The binder covers a surface of a histidine kinase from Actinomycetaceae where two helices lie beside a short strand. The helices offer nonpolar side chains bordered by charged ones, while the strand and nearby loops expose backbone groups for hydrogen bonding.

Target sequence: MAWWTDPDNAATPPVTMDRVAAWLERIGWEYERRRGGDYDEIHTGAGRTQLLIEIPNPRLLSVRGRETYGTGHGPGAQERVAAAATQVNESCWVPSLFALPSQGDATTVATRALVNIEAGANDEQLHDYLGLMTTTTVERFKALRELLGIDDEEEAG

Starting binder sequence: SLLSEERWKLYKEMMKVVKKEAEEKGPDFDAEDVEKIAEEFREKDPDMTDSEFNTLKTMLFFFYFNMAQ

Predicted complex (target, then binder):
């Protein structure tokens, strides 16, 4: 039987949140799927890095990363985190880290990776997209923590 | 690229062992234990290539990091 006659065997079917969730389940990651306004969000994480996976429109797959640091006293602490993020960005091109305005004694650093999915993706391509986006995000925050002198296991949650 | 179905089944077994040993050992379970588990599975599978092993080990480490959050 020729594979091209099977409607489920499209070369690059649409990328959907159901397929993202199936990928997470296959690799054994726990996650929470939430309604986030106009589209669903998937919340997951690895170590200290919080991850948010979204498809905000049919052309974009987005992985956002966040870590929050208790930076202690004064405006100098936040500037140090922002400077470290800038330093990581100079040695690692994408995804970029950016510090958010402080909220009290904490500083949040965020990043966003985007992939164009307008043409769809087969399962191998989707695995590669999601694997790369999540691992590079976690690696960027590891590099940031190394510059800041923060232990990878300092905060358990 | 995608693993064969045989290797996906092996990965599932590796995750089960990591999860069980992490539960039994508690807070002392760490990344070194994960590496040891991966190596034990490799020793039992003489046909596993270096490429397959590195893929499986990498996935297992990220599973551990996700589990530990």
């Amino acid at each position: 039987m020729a594979w091209w006659t099977d409607p489920d065997n499209a070369a690059t079917p649409p990328v959907t949140m159901d397929r993202v969730a199936a990928w997470l389940e296959r690799i054994g990651w726990e996650y929470e799927r939430r309604r986030g306004g106009d589209y669903d969000e998937i919340h997951t994480g690895a170590g200290r890095t919080q991850l948010l996976i979204e498809i905000p429109n049919p052309r974009l797959l987005s992985v956002r990363g966040r870590e929050t640091y208790g930076t202690g006293h004064g405006p100098g602490a936040q500037e140090r985190v922002a400077a470290a993020a800038t330093q990581v960005n100079e040695s690692c091109w994408v995804p970029s880290l950016f510090a958010l305005p402080s909220q009290g004694d904490a500083t949040t650093v965020a990043t966003r990776a985007l992939v164009n999915i307008e043409a769809g993706a087969n399962d191998e391509q989707l695995h590669d997209y999601l694997g790369l986006m999540t691992t590079t995000t976690v690696e960027r925050f590891k590099a940031l923590r190394e510059l800041l002198g923060i232990d990878d296991e300092e905060e358990a949650g | 690229s995608l693993l064969s179905e045989e290797r996906w089944k092996l990965y599932k077994e590796m995750m089960k062992v990591v999860k069980k040993e992490a539960e039994e050992k508690g807070p002392d379970f760490d990344a070194e234990d994960v590496e040891k588990i991966a190596e034990e599975f490799r020793e039992k599978d003489p046909d596993m290539t270096d490429s397959e092993f590195n893929t499986l080990k990498t996935m297992l480490f990220f599973f551990y990091f996700n589990m530990a959050q």

The binder is a 69-residue minibinder whose first helix lies against target R26, I27 and G28. Its third helix covers target W29, T135, V138 and the strand from T44 to A46. All structures and effects on binding described here are computed rather than measured, so they may be mistaken.

## Mutant 1: Q69L

Q69L replaces the binder's last residue, which rests on target G45 and hydrogen-bonds to its backbone. Predicted affinity is lower than for the starting design, which remains the current lead. No reliable pose emerges for the mutant. A leucine side chain cannot form the hydrogen bond and may suit this polar edge less well.

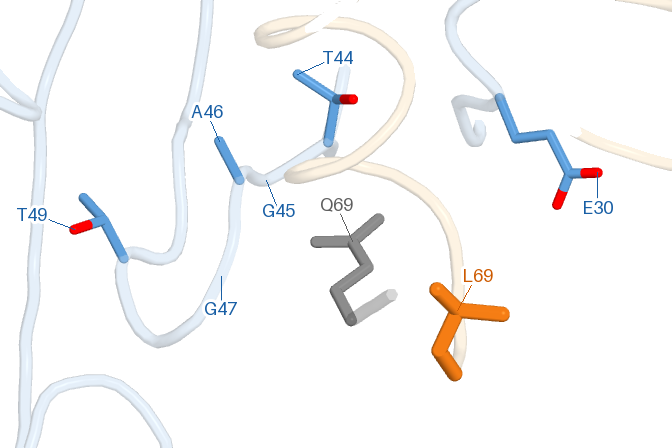
Q69L is laid onto the earlier pose, with the old side chain in gray, the new one in orange, and target residues including T44, G45 and A46 in blue. These views use one predicted model apiece and draw its polar contacts as dashes; the text counts only contacts that most of the models share.

## Mutant 2: W8M

In the binder's first helix, W8 lies against target R26 and I27. Substituting methionine is expected to reduce affinity, so tryptophan stays. The mutant's placement is uncertain, but a flexible chain probably cannot reproduce the broad, flat contact of the indole ring.

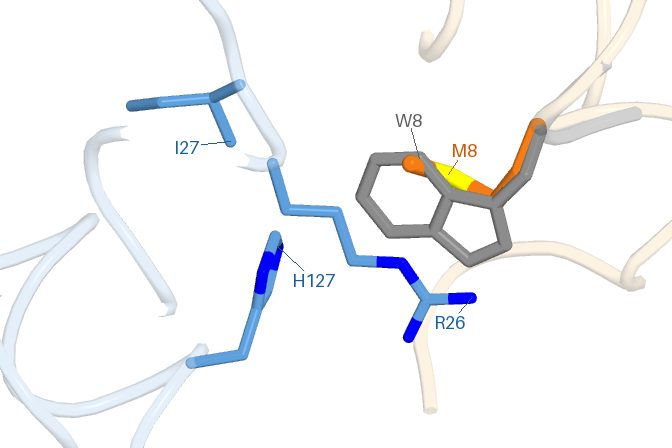
W8M is superimposed on the earlier pose beside target R26, I27 and H127.

## Mutant 3: N66W

N66W alters a third-helix asparagine that contacts target W29 and hydrogen-bonds to T44 and the backbones of E30 and G45. The substitution is expected to hurt and is dropped. No dependable pose is found. Tryptophan is likely too bulky here, and it lacks the amide that lets asparagine both donate and accept hydrogen bonds.

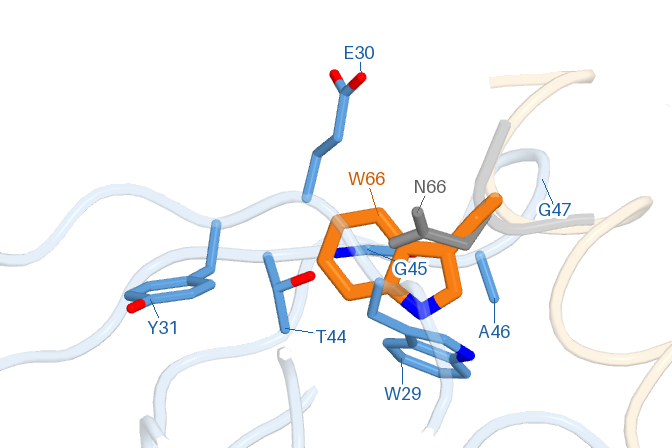
N66W is placed on the earlier pose among target W29, E30, T44 and G45.

## Mutant 4: F62M

Binder F62, in the third helix, sits against target W29, T135 and V138. With methionine in its place, predicted affinity is higher, and this mutant becomes the current lead. M62 contacts target W23, W29 and G131, and its backbone forms a hydrogen bond to W29. A flexible nonpolar chain may settle between the target helices more easily than a rigid ring.

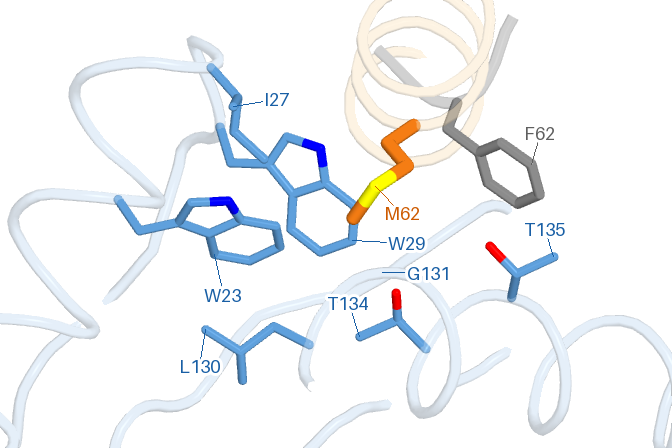
F62M is shown with target residues including W23, W29, G131 and T135.

## Mutant 5: K12E+F65E

K12E changes a first-helix lysine with no stable target contact. F65E changes a third-helix residue that lies on target A46 and shares a backbone-to-backbone hydrogen bond with G47. Together they are expected to enhance affinity, and both join F62M in the current lead.

E12 lies against target R26 and forms a salt bridge with it, while E65 preserves the contacts of F65. The pose shifts, and binder L2 leaves target E124 for D128 and G131, with a backbone hydrogen bond to D128. Binder M59 loses target H127, and binder Q69 loses its hydrogen bond to G45. The new charge pairing is a plausible source of the gain, although neither substitution is tested alone.

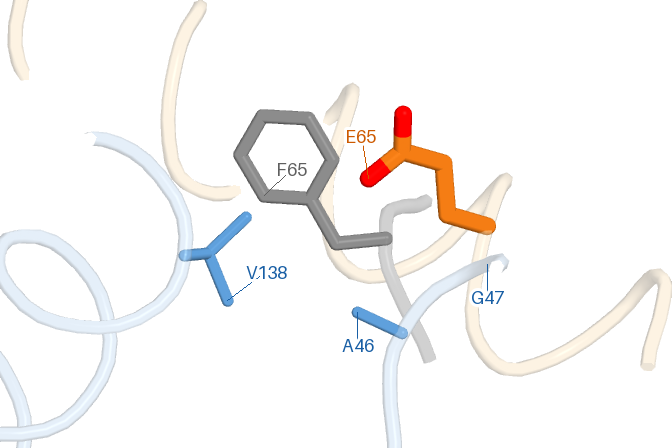
F65E appears beside target A46, G47 and V138.

## Mutant 6: M15F

M15F puts a ring where a first-helix methionine meets target I27 and G28. Predicted affinity is lower, and the current lead keeps M15. The binder adopts a different pose, with F15 against target W93 and V94. This relocation suggests that the original site accommodates the ring poorly.

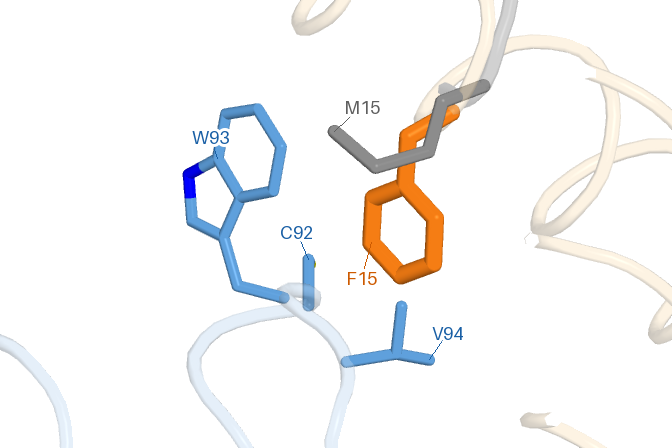
M15F is shown near target C92, W93 and V94, with the old binder laid onto the new pose.

## Mutant 7: K9D

Binder K9, in the first helix, only grazes target R26. Replacing it with aspartate is expected to reduce affinity greatly, so lysine is retained. The mutant has no reliable pose, and the faint original contact does not explain the loss. Aspartate's low helix propensity may outweigh any attraction to the arginine.

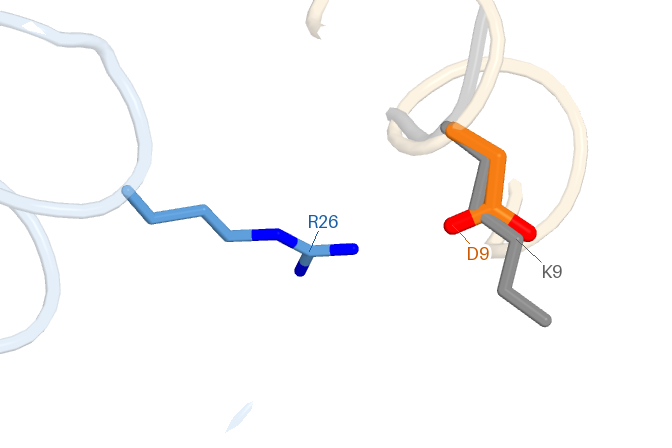
K9D is overlaid on the earlier pose next to target R26.

## Mutant 8: M67I

M67I affects a residue near the end of the binder's third helix that makes no persistent target contact. Predicted affinity is essentially unchanged, and the substitution is not carried forward. I67 just brushes target G28, probably too lightly to matter.

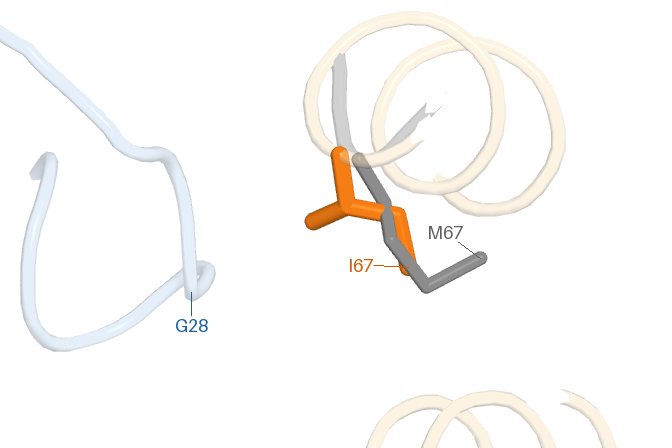
M67I is drawn with target G28.

## Mutant 9: M14A+M15F

This pair changes adjacent first-helix methionines: M14 has no lasting target contact, whereas M15 rests on target I27 and G28. The combination is expected to hurt considerably and is set aside. The pose again differs, with F15 on target W93 and L132 and no stable contact for A14. Both mutants containing F15 relocate, which implicates the ring. Shortening M14 may also weaken the binder's own packing.

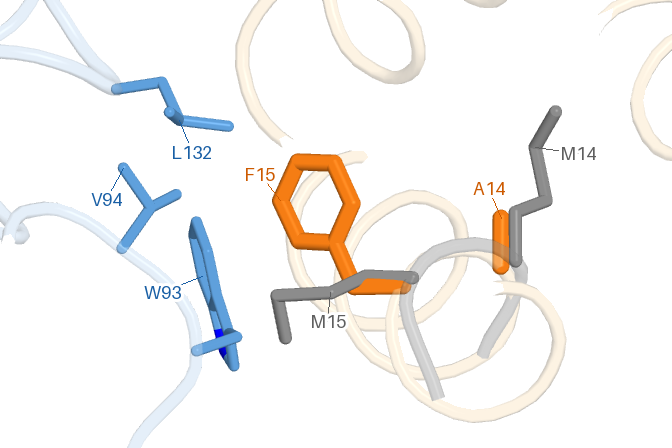
M14A+M15F is shown with target W93, V94 and L132, the old binder superimposed on the new pose.

## Mutant 10: W8R+Y11F

Both substitutions fall in the binder's first helix. In the current lead, W8 contacts target W23, R26, I27 and H127, while Y11 lies against I27 and hydrogen-bonds to its backbone. Predicted affinity is much lower, and neither change is kept. The binder cannot be placed with confidence. Arginine brings positive charge toward target R26, and phenylalanine lacks tyrosine's hydroxyl, so either could contribute.

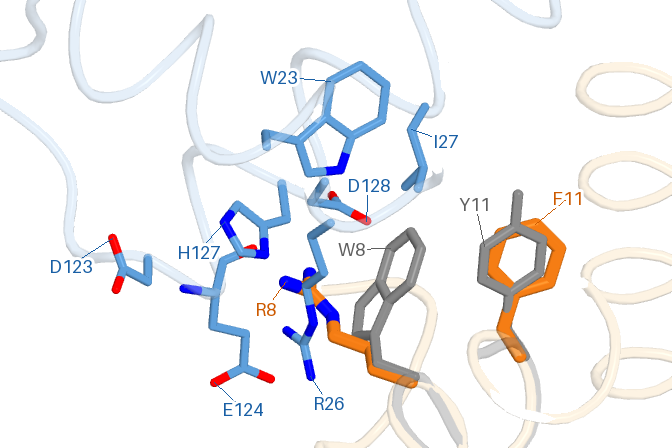
W8R+Y11F is laid onto the earlier pose near target W23, R26, I27 and H127.

## Mutant 11: Y11I

Y11I replaces only the tyrosine that contacts target I27 and bonds to its backbone. This is expected to reduce affinity sharply, leaving the current lead in place. No trustworthy pose results. Isoleucine has neither the reach nor the hydroxyl of tyrosine, so both packing and hydrogen bonding probably suffer.

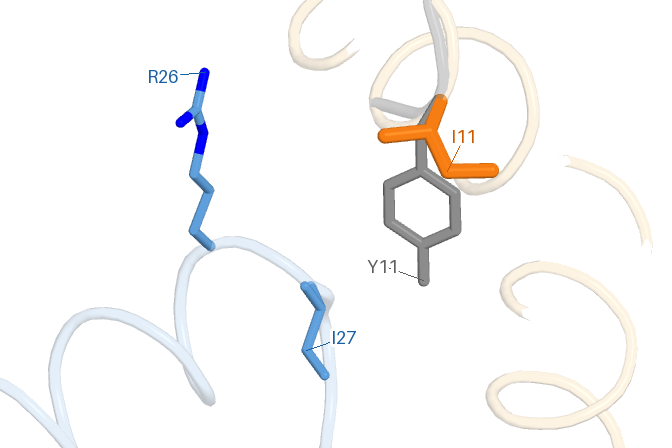
Y11I is set on the earlier pose beside target R26 and I27.

## Mutant 12: F61I

Binder F61 lies in the third helix without a consistent target contact. Isoleucine here is expected to help, and F61I enters the current lead alongside K12E+F62M+F65E. I61 makes only glancing contact with target K142, too little to explain the gain. The smaller side chain may change how the helix packs within the binder.

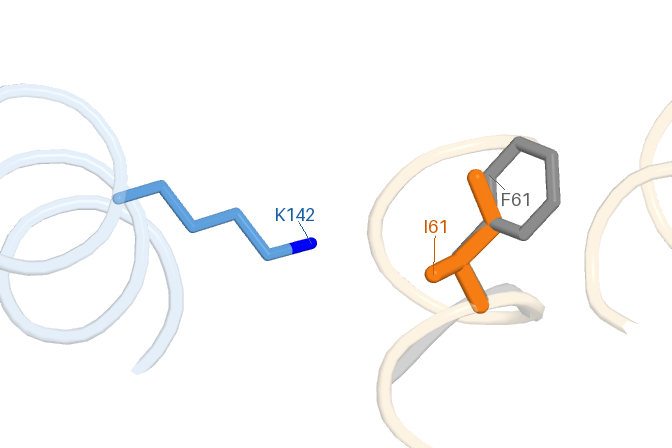
F61I is shown beside target K142.

## Mutant 13: Q69E

Q69E adds a negative charge at the binder's terminal residue, which still rests on target G45. Predicted affinity is lower, so glutamine stays. E69 holds no stable contact with the target. Taken with Q69L, this suggests that a neutral polar side chain suits the position better than an acidic or nonpolar one.

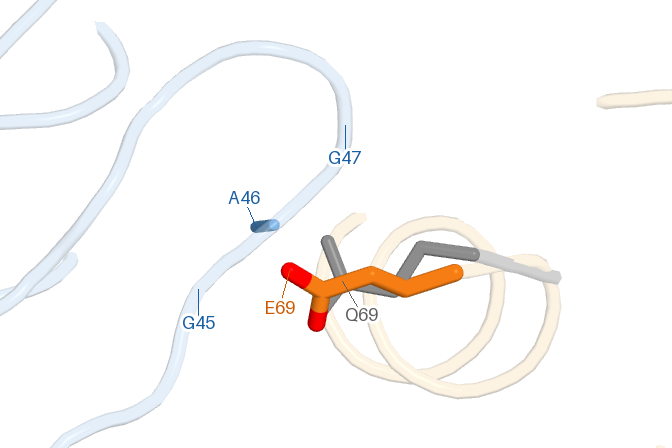
Q69E appears with target G45, A46 and G47.

## Mutant 14: L3I

In the binder's N-terminal loop, L3 makes marginal contact with target D128. Exchanging it for isoleucine is expected to hurt substantially, and leucine is kept. I3 has no lasting target contact. Binder S1 and L2 lose their hydrogen bonds to target D128, and L2 also parts from G131. Branching close to the backbone may disturb the loop shape that positions these neighbors.

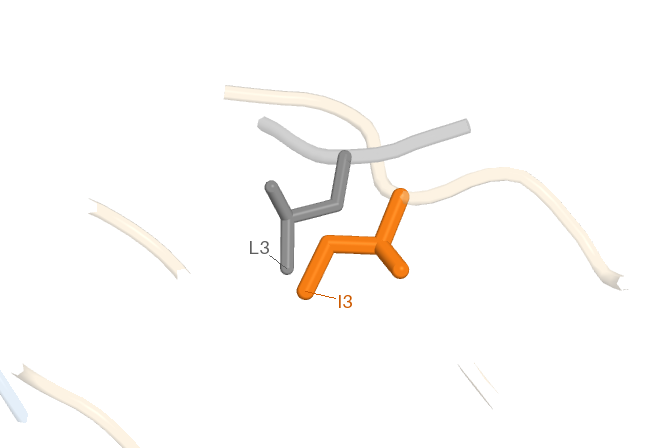
L3I is shown with no target residue near enough to draw.

## Mutant 15: I61M

I61M replaces the third-helix isoleucine that skims target K142. Predicted affinity stays about the same, and the current lead retains I61. M61 makes no steady contact, so touching K142 appears dispensable. The earlier gain at this position may come from removing the aromatic ring.

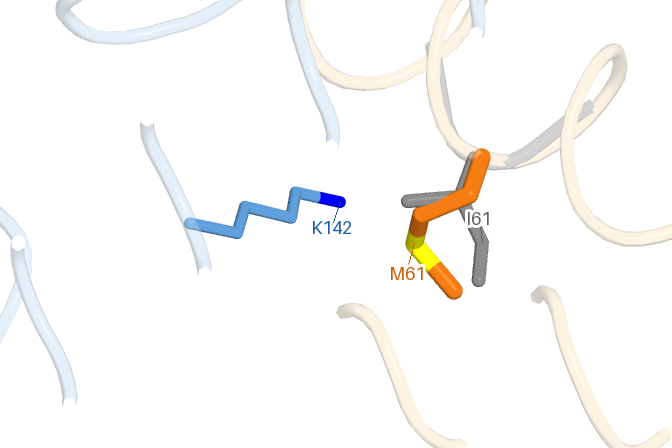
I61M is drawn near target K142.

## Mutant 16: E12F+Q69H

E12F replaces the first-helix glutamate that forms a salt bridge with target R26, and Q69H replaces the terminal glutamine on target G45. Predicted affinity is far lower, and the pair is not adopted. F12 only brushes R26, as H69 does target G47. Binder E5 also loses its salt bridge to R26, and M15 loses target G28. New contacts from binder M62 to target A46 and from binder E65 to target G47 apparently do not compensate. Lost charge pairing is a likely cause, but the two substitutions cannot be separated.

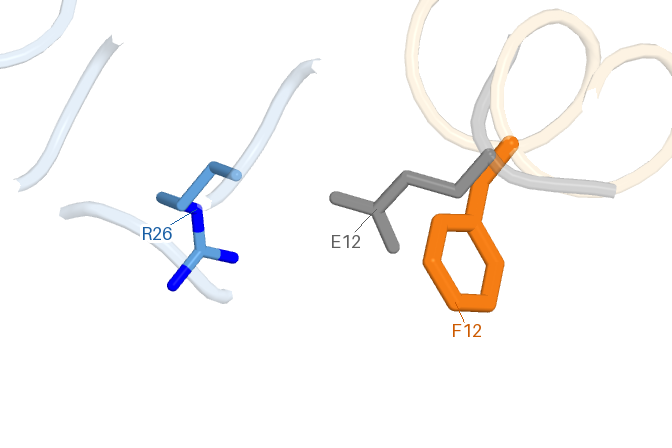
E12F is shown beside target R26.

## The final design and what the target favors

The best design is mutant 12, which carries K12E+F61I+F62M+F65E. Its predicted affinity is much higher than that of the starting design, and its interface is modelled with confidence.

Final binder sequence: SLLSEERWKLYEEMMKVVKKEAEEKGPDFDAEDVEKIAEEFREKDPDMTDSEFNTLKTMLIMFYENMAQ

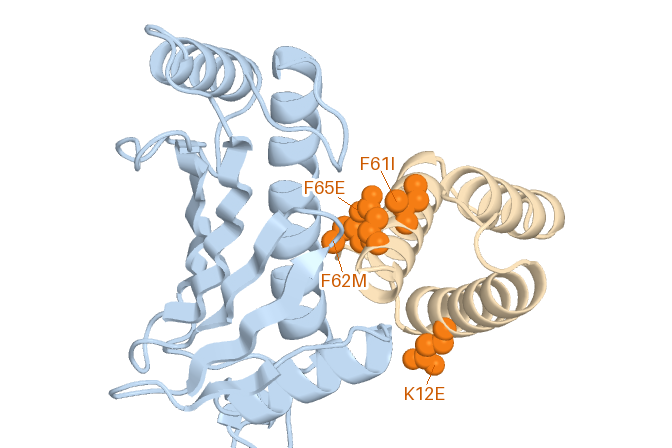
The whole final complex has the target in pale blue and the binder in pale orange, with the side chains of K12E+F61I+F62M+F65E as orange spheres.

On the binder's first helix, the predictions favor tryptophan at 8, tyrosine at 11 and methionine at 15, which together cover target R26 to G28. Glutamates at 5 and 12 pair with R26, although E12 is introduced only together with E65.

On the third helix, they favor flexible, nonpolar methionine at 62, which in the final model contacts target W29, T134, T135 and V138. Nearby, binder M59 covers target W23, I27 and T135 but is never varied. A small amide at 66 supplies hydrogen bonds at the target strand, and an aliphatic residue is preferred at 61. Binder E65 keeps its backbone bond to target G47 and forms a salt bridge with K142, though it lies near the like charge of D152. At the ends, leucine at 3 appears to support the loop's bonds to target D128, and glutamine is preferred at 69.

The predictions argue against aromatic rings at 15, 61, 62 and 66, against replacing W8 or Y11, and against aspartate at 9, isoleucine at 3, and leucine or glutamate at 69. Positions 3, 9 and 61 deserve care even though they hardly touch the target.